Nanobody mutations against a helix-turn-helix regulator

The target is a helix-turn-helix transcriptional regulator from Actinomycetes, or possibly one domain of it. Its site is an arginine-rich helical surface bearing a tryptophan, together with a strand tyrosine and nearby loops.

Target sequence: MADEEAPWTVVEVARRLGVTEATVRSYRWRGVLPPASYIGRTPVWDPSIIEEWIRSRPGRGAGGGPKRRG

Starting nanobody (VHH), the binder: EVQLQESGGGLVQAGGSLRLSCAASGRTSSISEMGWFRQAPGKEREFVAEIHISDGATYYADSVKGRFTISRDNAKNTVYLQMNSLKPEDTAVYYCAAMASGPSQTFYWGQGTQVTVSS

Predicted starting complex, target first:
């Protein structure tokens, strides 16, 4: 019950993205992830911020195929 | 504002050990975390280890757990990566990194030091 709104650590973010924890840490250090908040010294993210980040990530449409403009 | 200077790279036989150092200088009081990354030819730069400055917490990539140890010398603003039981797969350029806390996070990167593990 309480965990549905609990902030996510690297573990939960990794699970949500389907990647390793090391990959999540790499994303963070490269500035790809939204900035973390902290509980004590533990970086955490609001799940809704991660979900919006996933939705807003640039990508090519699956049916579009590669096409160059200009 | 923060400069990172790496040292300790070189050639080593498989099964051997090597210790990398990274000295931070400049406005180091804002550094909250330091870490190591590596990049092998034809691959993306990948996370190896990090250490949290205030409490010393450490985290490692699965591929190096039990073999690599990150540590810190507070007196010199220096972090180390002790690499034991080295494998040819550990061959890469190793980069030191620092994260400074503040209104927006700032990331600093070293120049990289080559580690080559021969069989």
């Amino acid at each position: 019950m309480a965990d549905e709104e609990a902030p996510w650590t690297v573990v939960e973010v990794a699970r949500r993205l389907g990647v390793t924890e090391a990959t999540v840490r790499s994303y963070r250090w490269r500035g790809v992830l939204p900035p973390a908040s902290y509980i004590g010294r533990t970086p955490v993210w609001d799940p809704s911020i991660i979900e919006e980040w996933i939705r807003s990530r640039p990508g090519r449409g699956a049916g579009g195929g590669p096409k160059r403009r200009g | 504002e923060v400069q990172l200077q790496e040292s300790g790279g070189g050639l080593v036989q498989a099964g051997g050990s090597l210790r990398l150092s990274c000295a931070a200088s400049g406005r180091t009081s804002s550094i909250s975390e330091m870490g190591w990354f590596r990049q092998a030819p034809g691959k993306e730069r990948e996370f190896v280890a990090e250490i949290h400055i205030s409490d010393g917490a450490t985290y490692y990539a699965d591929s190096v757990k039990g073999r690599f140890t990150i540590s810190r010398d507070n007196a010199k603003n220096t972090v180390y990566l002790q690499m034991n039981s080295l494998k040819p797969e550990d061959t890469a350029v190793y980069y030191c990194a620092a994260m400074a806390s503040g209104p927006s996070q700032t990331f600093y990167w070293g120049q990289g030091t080559q580690v080559t593990v021969s069989s």

Residues are numbered sequentially along each chain, not by an antibody scheme. All structures and binding outcomes here are computed predictions, not measurements. Each mutant is made from, and compared with, the working design, meaning the best so far. Initially this is the starting nanobody, which cannot be placed reliably on the target.

1. Q: What happens with E to I at position 33 in CDR1 and A to I at position 97 in CDR3? A: Predicted binding is weaker. Neither this mutant nor the starting nanobody has a dependable pose, so contacts cannot explain why.

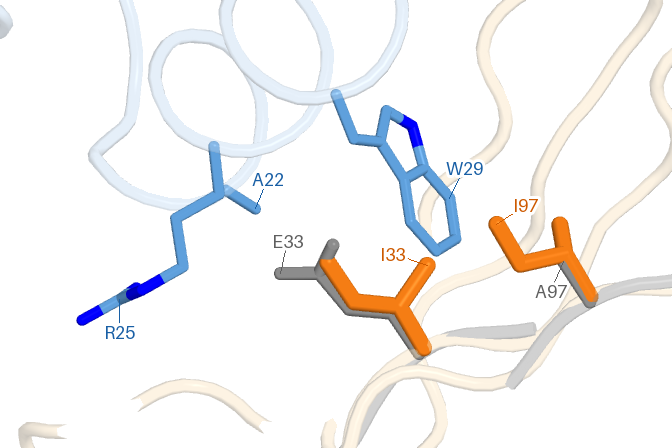
Overlay of E to I at position 33 and A to I at position 97, with old side chains gray, new ones orange, and target A22, R25 and W29 blue. In every panel, a dashed line is a polar contact in that particular model; only those that persist from model to model count as bonds in the text.

2. Q: What about G to E at position 35 in CDR1 and Y to I at position 59 in CDR2? A: The calculation disfavors the pair. Adding an acid and removing an aromatic ring leaves the binder's placement unresolved.

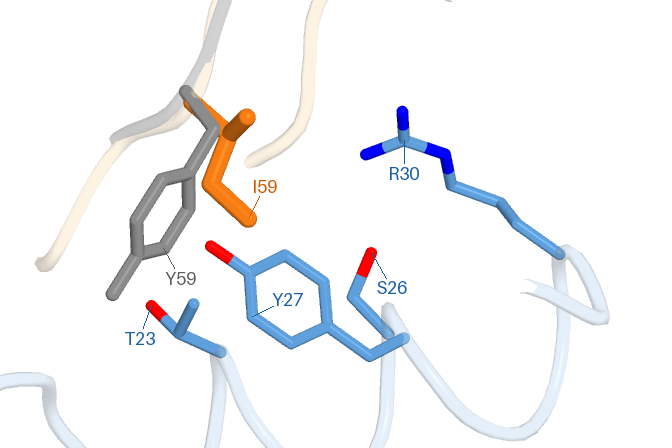
Overlay of Y to I at position 59, with target T23, S26, Y27 and R30.

3. Q: How does CDR2 take D to P at position 55 and Y to R at position 59? A: The pair is predicted to be tolerated, without gain. The binding geometry remains uncertain, and neither mutation is kept.

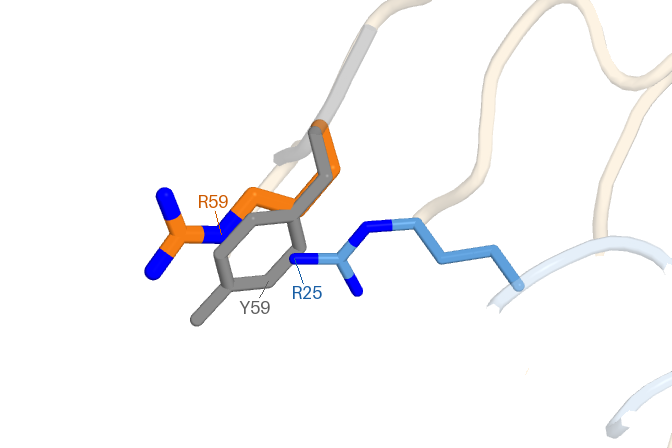
Y to R at position 59, with target R25.

4. Q: What follows from S to G at position 54 in CDR2 and A to S at position 98 in CDR3? A: Predicted binding is about the same. Removing one hydroxyl and adding another yields no credible pose, and the working design stands.

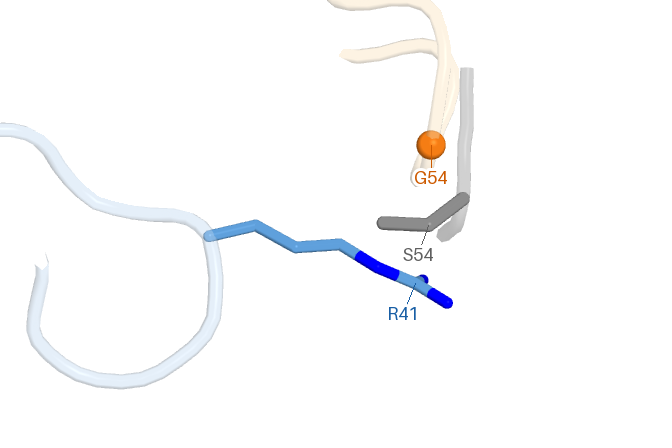
S to G at position 54, with target R41.

5. Q: How do G to I at position 35, E to D at position 50, Y to Q at position 59 and M to W at position 99 fare together? A: This mutant is expected to be a weaker binder. All three CDRs change, and there is no trustworthy interface from which to assign blame.

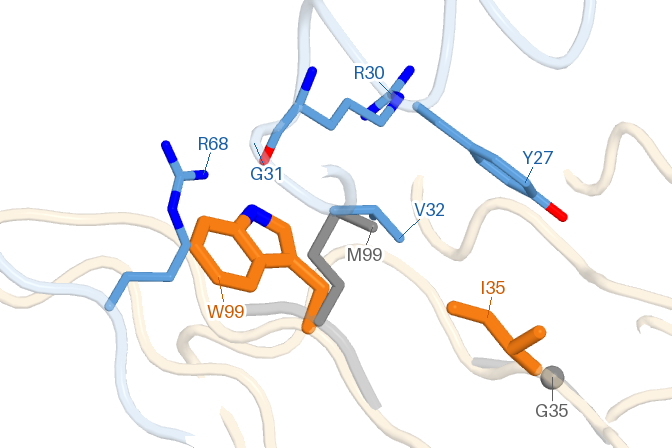
Overlay of M to W at position 99 and G to I at position 35, with target Y27, R30 and V32.

6. Q: And G to K at position 35, S to R at position 54, D to R at position 55 and A to V at position 97? A: The set is predicted to be damaging. Extra positive charge may suit an arginine-rich target poorly, though no reliable pose supports that inference.

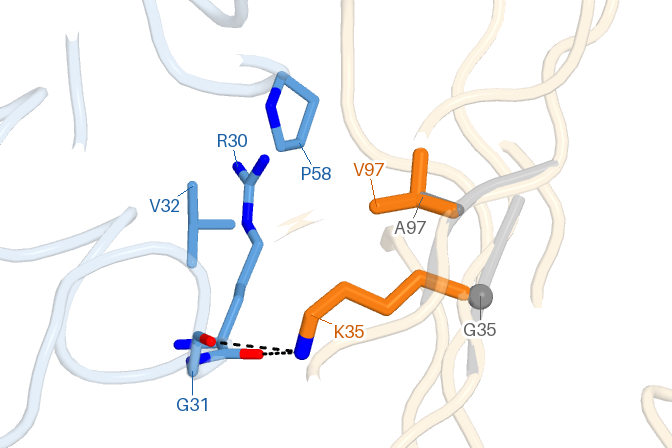
Overlay of G to K at position 35 and A to V at position 97, with target R30, V32 and P58.

7. Q: What do S to R at position 101 and S to V at position 104 do in CDR3? A: Predicted binding is stronger, and both enter the working design. The binder now takes a defined pose, with its R101 resting against target Y38 and hydrogen bonding to the backbone of target R41. Binder V104 makes no lasting contact. Arginine's reach and hydrogen bond donors make it the likelier contributor, but it is not tested alone.

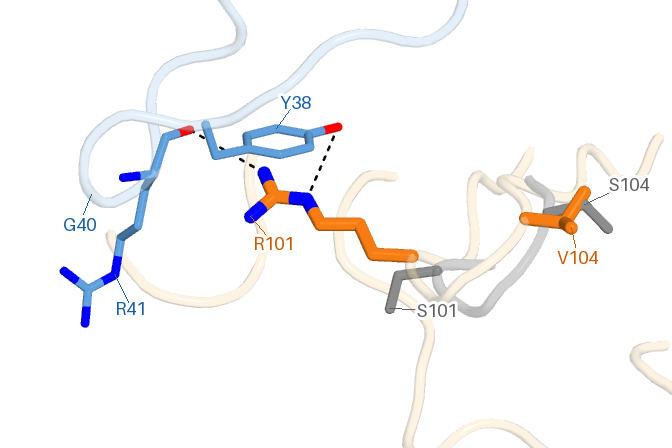
S to R at position 101 and S to V at position 104, with target Y38, G40 and R41.

8. Q: What is the effect of M to G at position 34 in CDR1? A: It is favored by the calculation and carried forward. Either residue only grazes target W29, and binder Q105 loses a hydrogen bond to target Y38, so contacts do not explain the gain. Less bulk may let the loop settle differently.

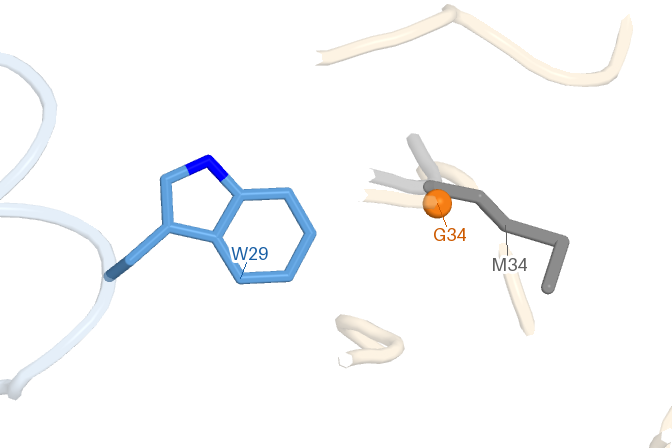
M to G at position 34, with target W29.

9. Q: What comes of G to T at position 35 with D to L at position 55? A: Predicted binding is much weaker, and the defined pose is lost. In the working design, binder G35 brushes target W29, while binder D55 forms a salt bridge with target R41. Leucine cannot pair with that charge, and threonine may crowd the tryptophan; either could be responsible.

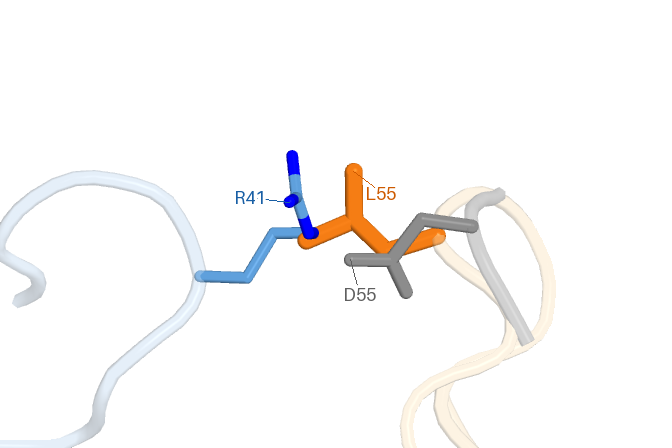
Overlay of D to L at position 55, with target R41.

10. Q: How does T to K at position 106 in CDR3 fare? A: It is disfavored by the calculation. Neither residue holds a contact with the target, which leaves the cause unclear.

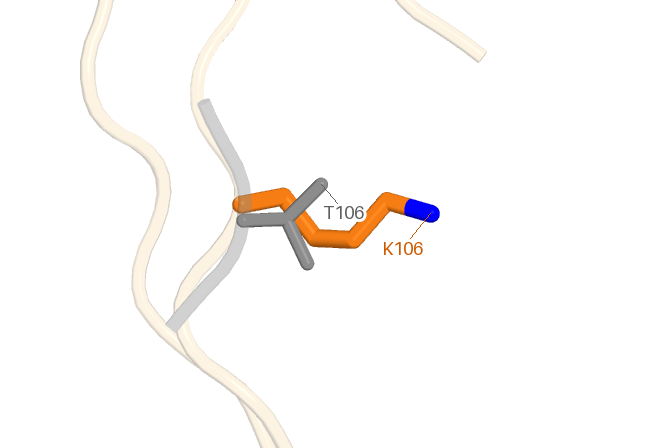
T to K at position 106, with no target residue close enough to draw.

11. Q: What about E to A at position 33 and Y to T at position 59? A: The mutant is expected to be a weaker binder. Binder A33 still lies against target W29 but lacks the glutamate's salt bridge to target R28. Binder T59, like the tyrosine, meets target R25. Elsewhere, binder E50 loses its salt bridge to target R25, and binder R101 leaves target Y38. Lost charge pairing is a plausible cause, though the mutations are not separated.

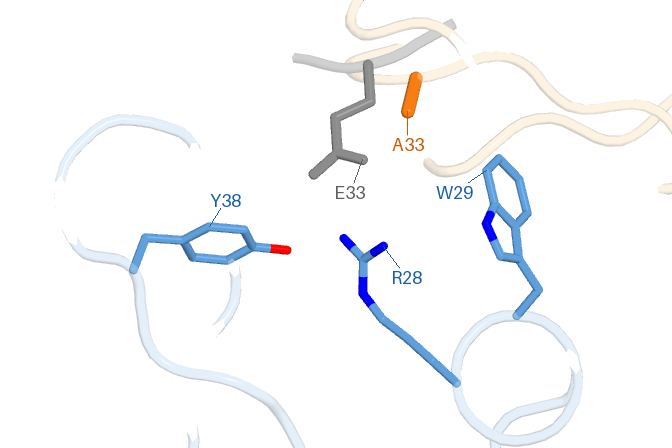
E to A at position 33, with target R28, W29 and Y38.

12. Q: What happens with S to E at position 32 in CDR1 and A to V at position 57 in CDR2? A: The pair is predicted to be advantageous and joins the working design. Neither position steadily touches the target, before or after. Binder Q105 gains packing and a hydrogen bond with target Y38, while binder M99 and F107 part from target R28 and G31, respectively. The benefit may be indirect, through a shifted fit or general attraction to the positive site.

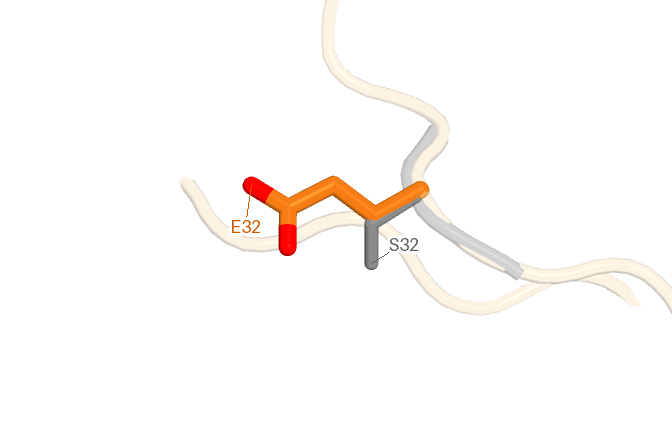
Overlay of S to E at position 32, with no target residue near enough to show.

13. Q: How does CDR3 respond to A to F at positions 97 and 98, M to I at position 99 and R to V at position 101? A: The set is predicted to be severely damaging, leaving no reliable pose. Beforehand, binder A97 and M99 sit against target W29, binder A98 grazes it, and binder M99 and R101 meet target Y38. The new rings may overfill the space around the tryptophan, and valine lacks arginine's reach, but no single cause is isolated.

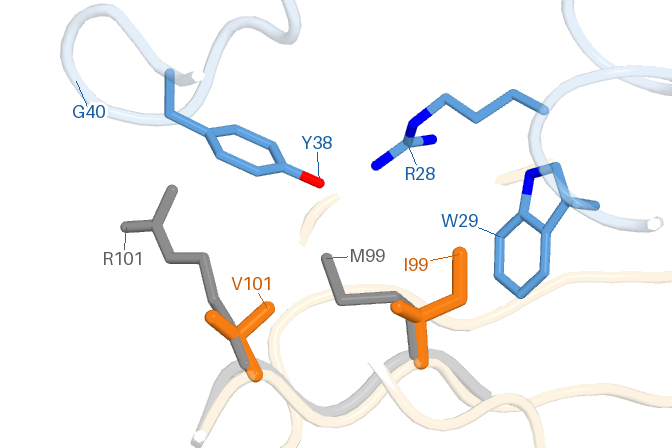
Overlay of R to V at position 101 and M to I at position 99, with target R28, W29 and Y38.

14. Q: What results from G to A at position 34, H to N at position 52, Q to G at position 105 and F to V at position 107? A: Predicted binding is essentially unchanged, so the working design stays. In CDR2, N52 rests against target R41, which histidine only brushed, and binder M99 regains target R28. In exchange, binder positions 105, 107 and 109 lose touch with target Y38, R28 and W29, respectively. Gains and losses may cancel.

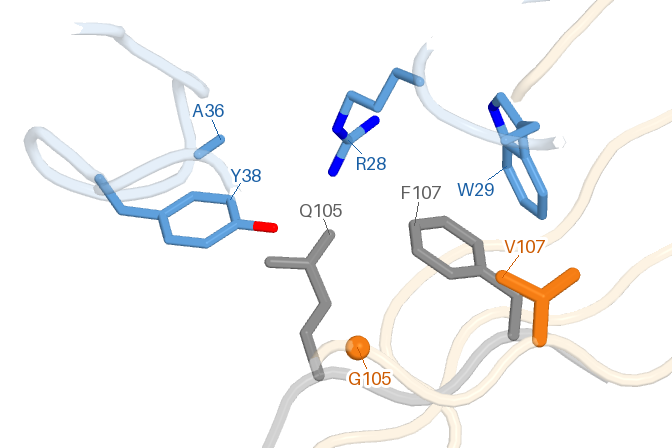
F to V at position 107 and Q to G at position 105, with target R28, W29 and Y38.

15. Q: What does E to Y at position 50 in CDR2 do? A: It is strongly disfavored by the calculation, and the binder's placement becomes uncertain. Binder E50 forms a salt bridge with target R25 and both touches and hydrogen bonds to target W29. A bulky, neutral tyrosine cannot supply the charge and probably fits this space poorly.

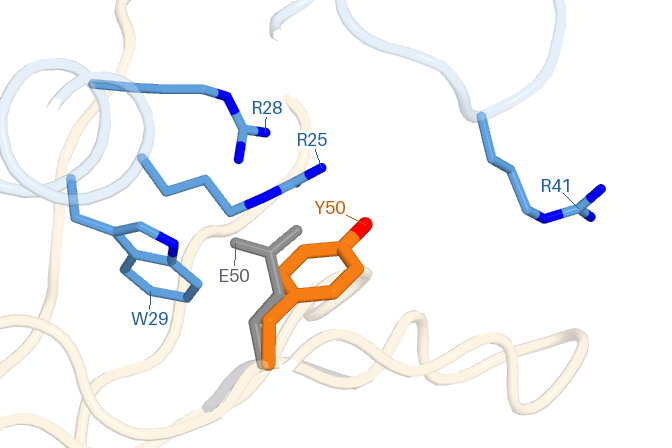
Overlay of E to Y at position 50, with target R25, R28, W29 and R41.

16. Q: What about G to A at position 34 alone? A: It is predicted to be tolerated, with no advantage, and glycine stays. Both residues merely skim target W29. Given the earlier methionine result, small size seems to matter more here than glycine's flexibility.

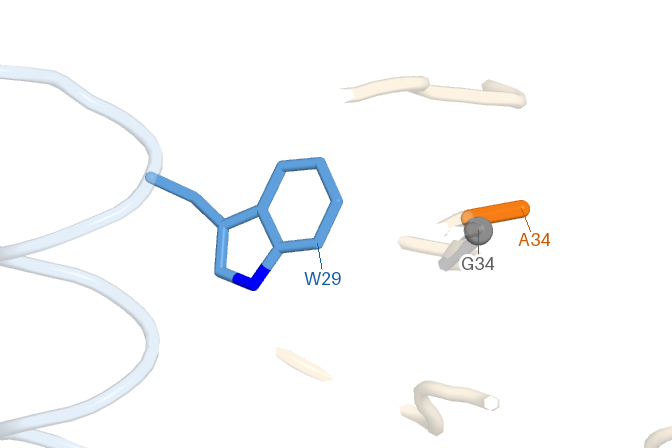
G to A at position 34, with target W29.

17. Q: And G to W at position 35 alone? A: This mutant is expected to be a far weaker binder, with no dependable pose. Binder G35 lightly touches target W29, so its lack of a side chain may leave room for that ring. This fits the poorer predictions for every other mutant that alters position 35.

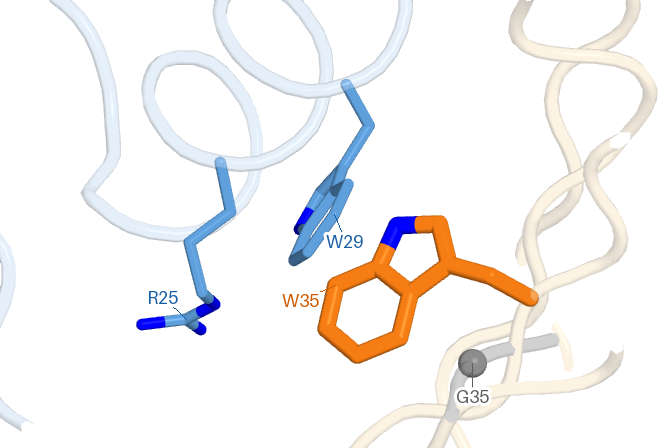
G to W at position 35, with target R25 and W29.

18. Q: What comes of H to D at position 52, S to A at position 54, G to S at position 102 and F to V at position 107? A: Predicted binding is stronger, and all four are kept. Where histidine made glancing contact, binder D52 lies against target R41 in a salt bridge, and binder E32 now pairs with that arginine too. Binder A54 still touches it but lacks serine's hydrogen bond, and binder S102 makes no steady contact. Binder V107 keeps target W29 but leaves target R28, which binder M99 now meets. Binder Q105 and W109 lose target Y38 and W29, respectively, and binder R101 nears the like charge of target R28. The new salt bridges plausibly outweigh these costs, although D52 is not tested alone.

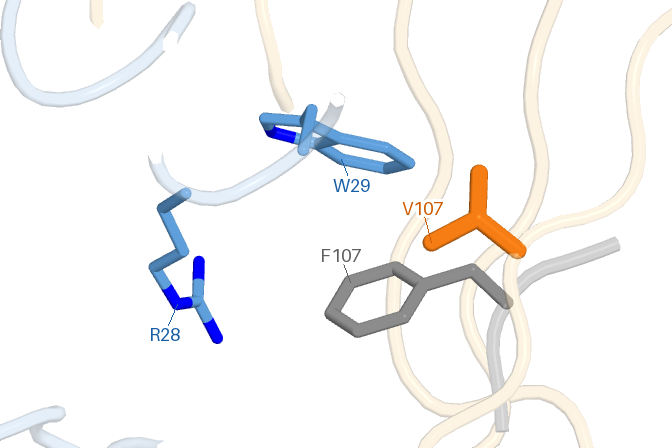
F to V at position 107, with target R28 and W29.

19. Q: How do I to V at position 31 in CDR1 and T to K at position 106 fare together? A: The calculation shows no clear preference, and neither is kept. Neither position contacts the target steadily, though binder R101 loses its hydrogen bond to the backbone of target R41. Contacts do not explain why K106 is disfavored alone yet tolerated here.

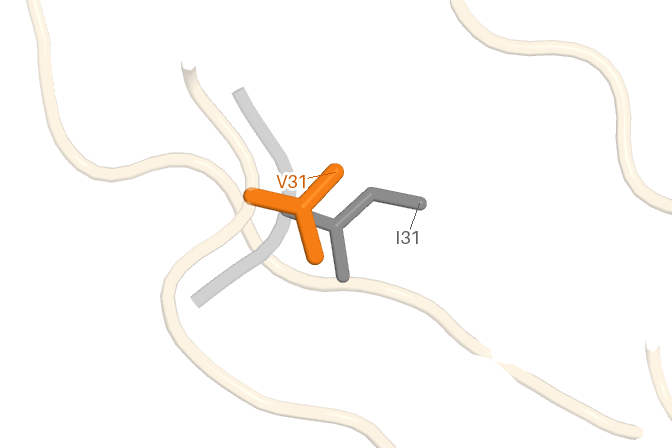
I to V at position 31, with no target residue close enough to draw.

The best design overall is mutant 18, which also carries the mutations of mutants 7, 8 and 12. Its predicted binding is far stronger than the starting nanobody's, and its interface is modelled with confidence.

Final sequence: EVQLQESGGGLVQAGGSLRLSCAASGRTSSIEEGGWFRQAPGKEREFVAEIDIADGVTYYADSVKGRFTISRDNAKNTVYLQMNSLKPEDTAVYYCAAMARSPVQTVYWGQGTQVTVSS

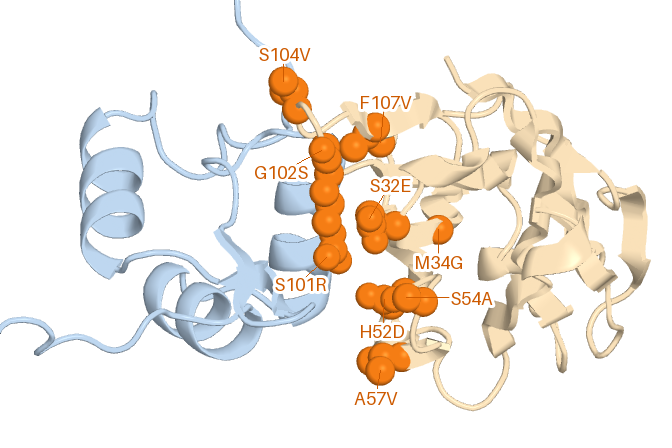
The whole final complex, with the target pale blue, the binder pale orange and side chains that differ from the start as orange spheres.

For this target, the predictions favor a binder that surrounds target W29 and offers acids to the nearby arginines. Binder E50 pairs with target R25, binder E33 with target R28, and binder E32 and D52 with target R41. Of these acids, only E50 is probed by a single mutation.

Around target W29, the favored binder surface is largely nonpolar: framework F37 and F47, with small A97, flexible M99 and compact V107 from CDR3. At the edges, the binder's aromatic Y59 and W109 lie against target R25 and R30, respectively. The long binder R101 reaches target Y38 and the backbone of target R41 despite nearby like charges, so a well-placed positive residue is acceptable.

The predictions also favor glycine or alanine at binder position 34 and glycine at 35. They argue against bulk at 35 or tyrosine at 50 and, on the less certain evidence of combined mutations, against large rings at 97 and 98 or removing the acids at 33 and 55.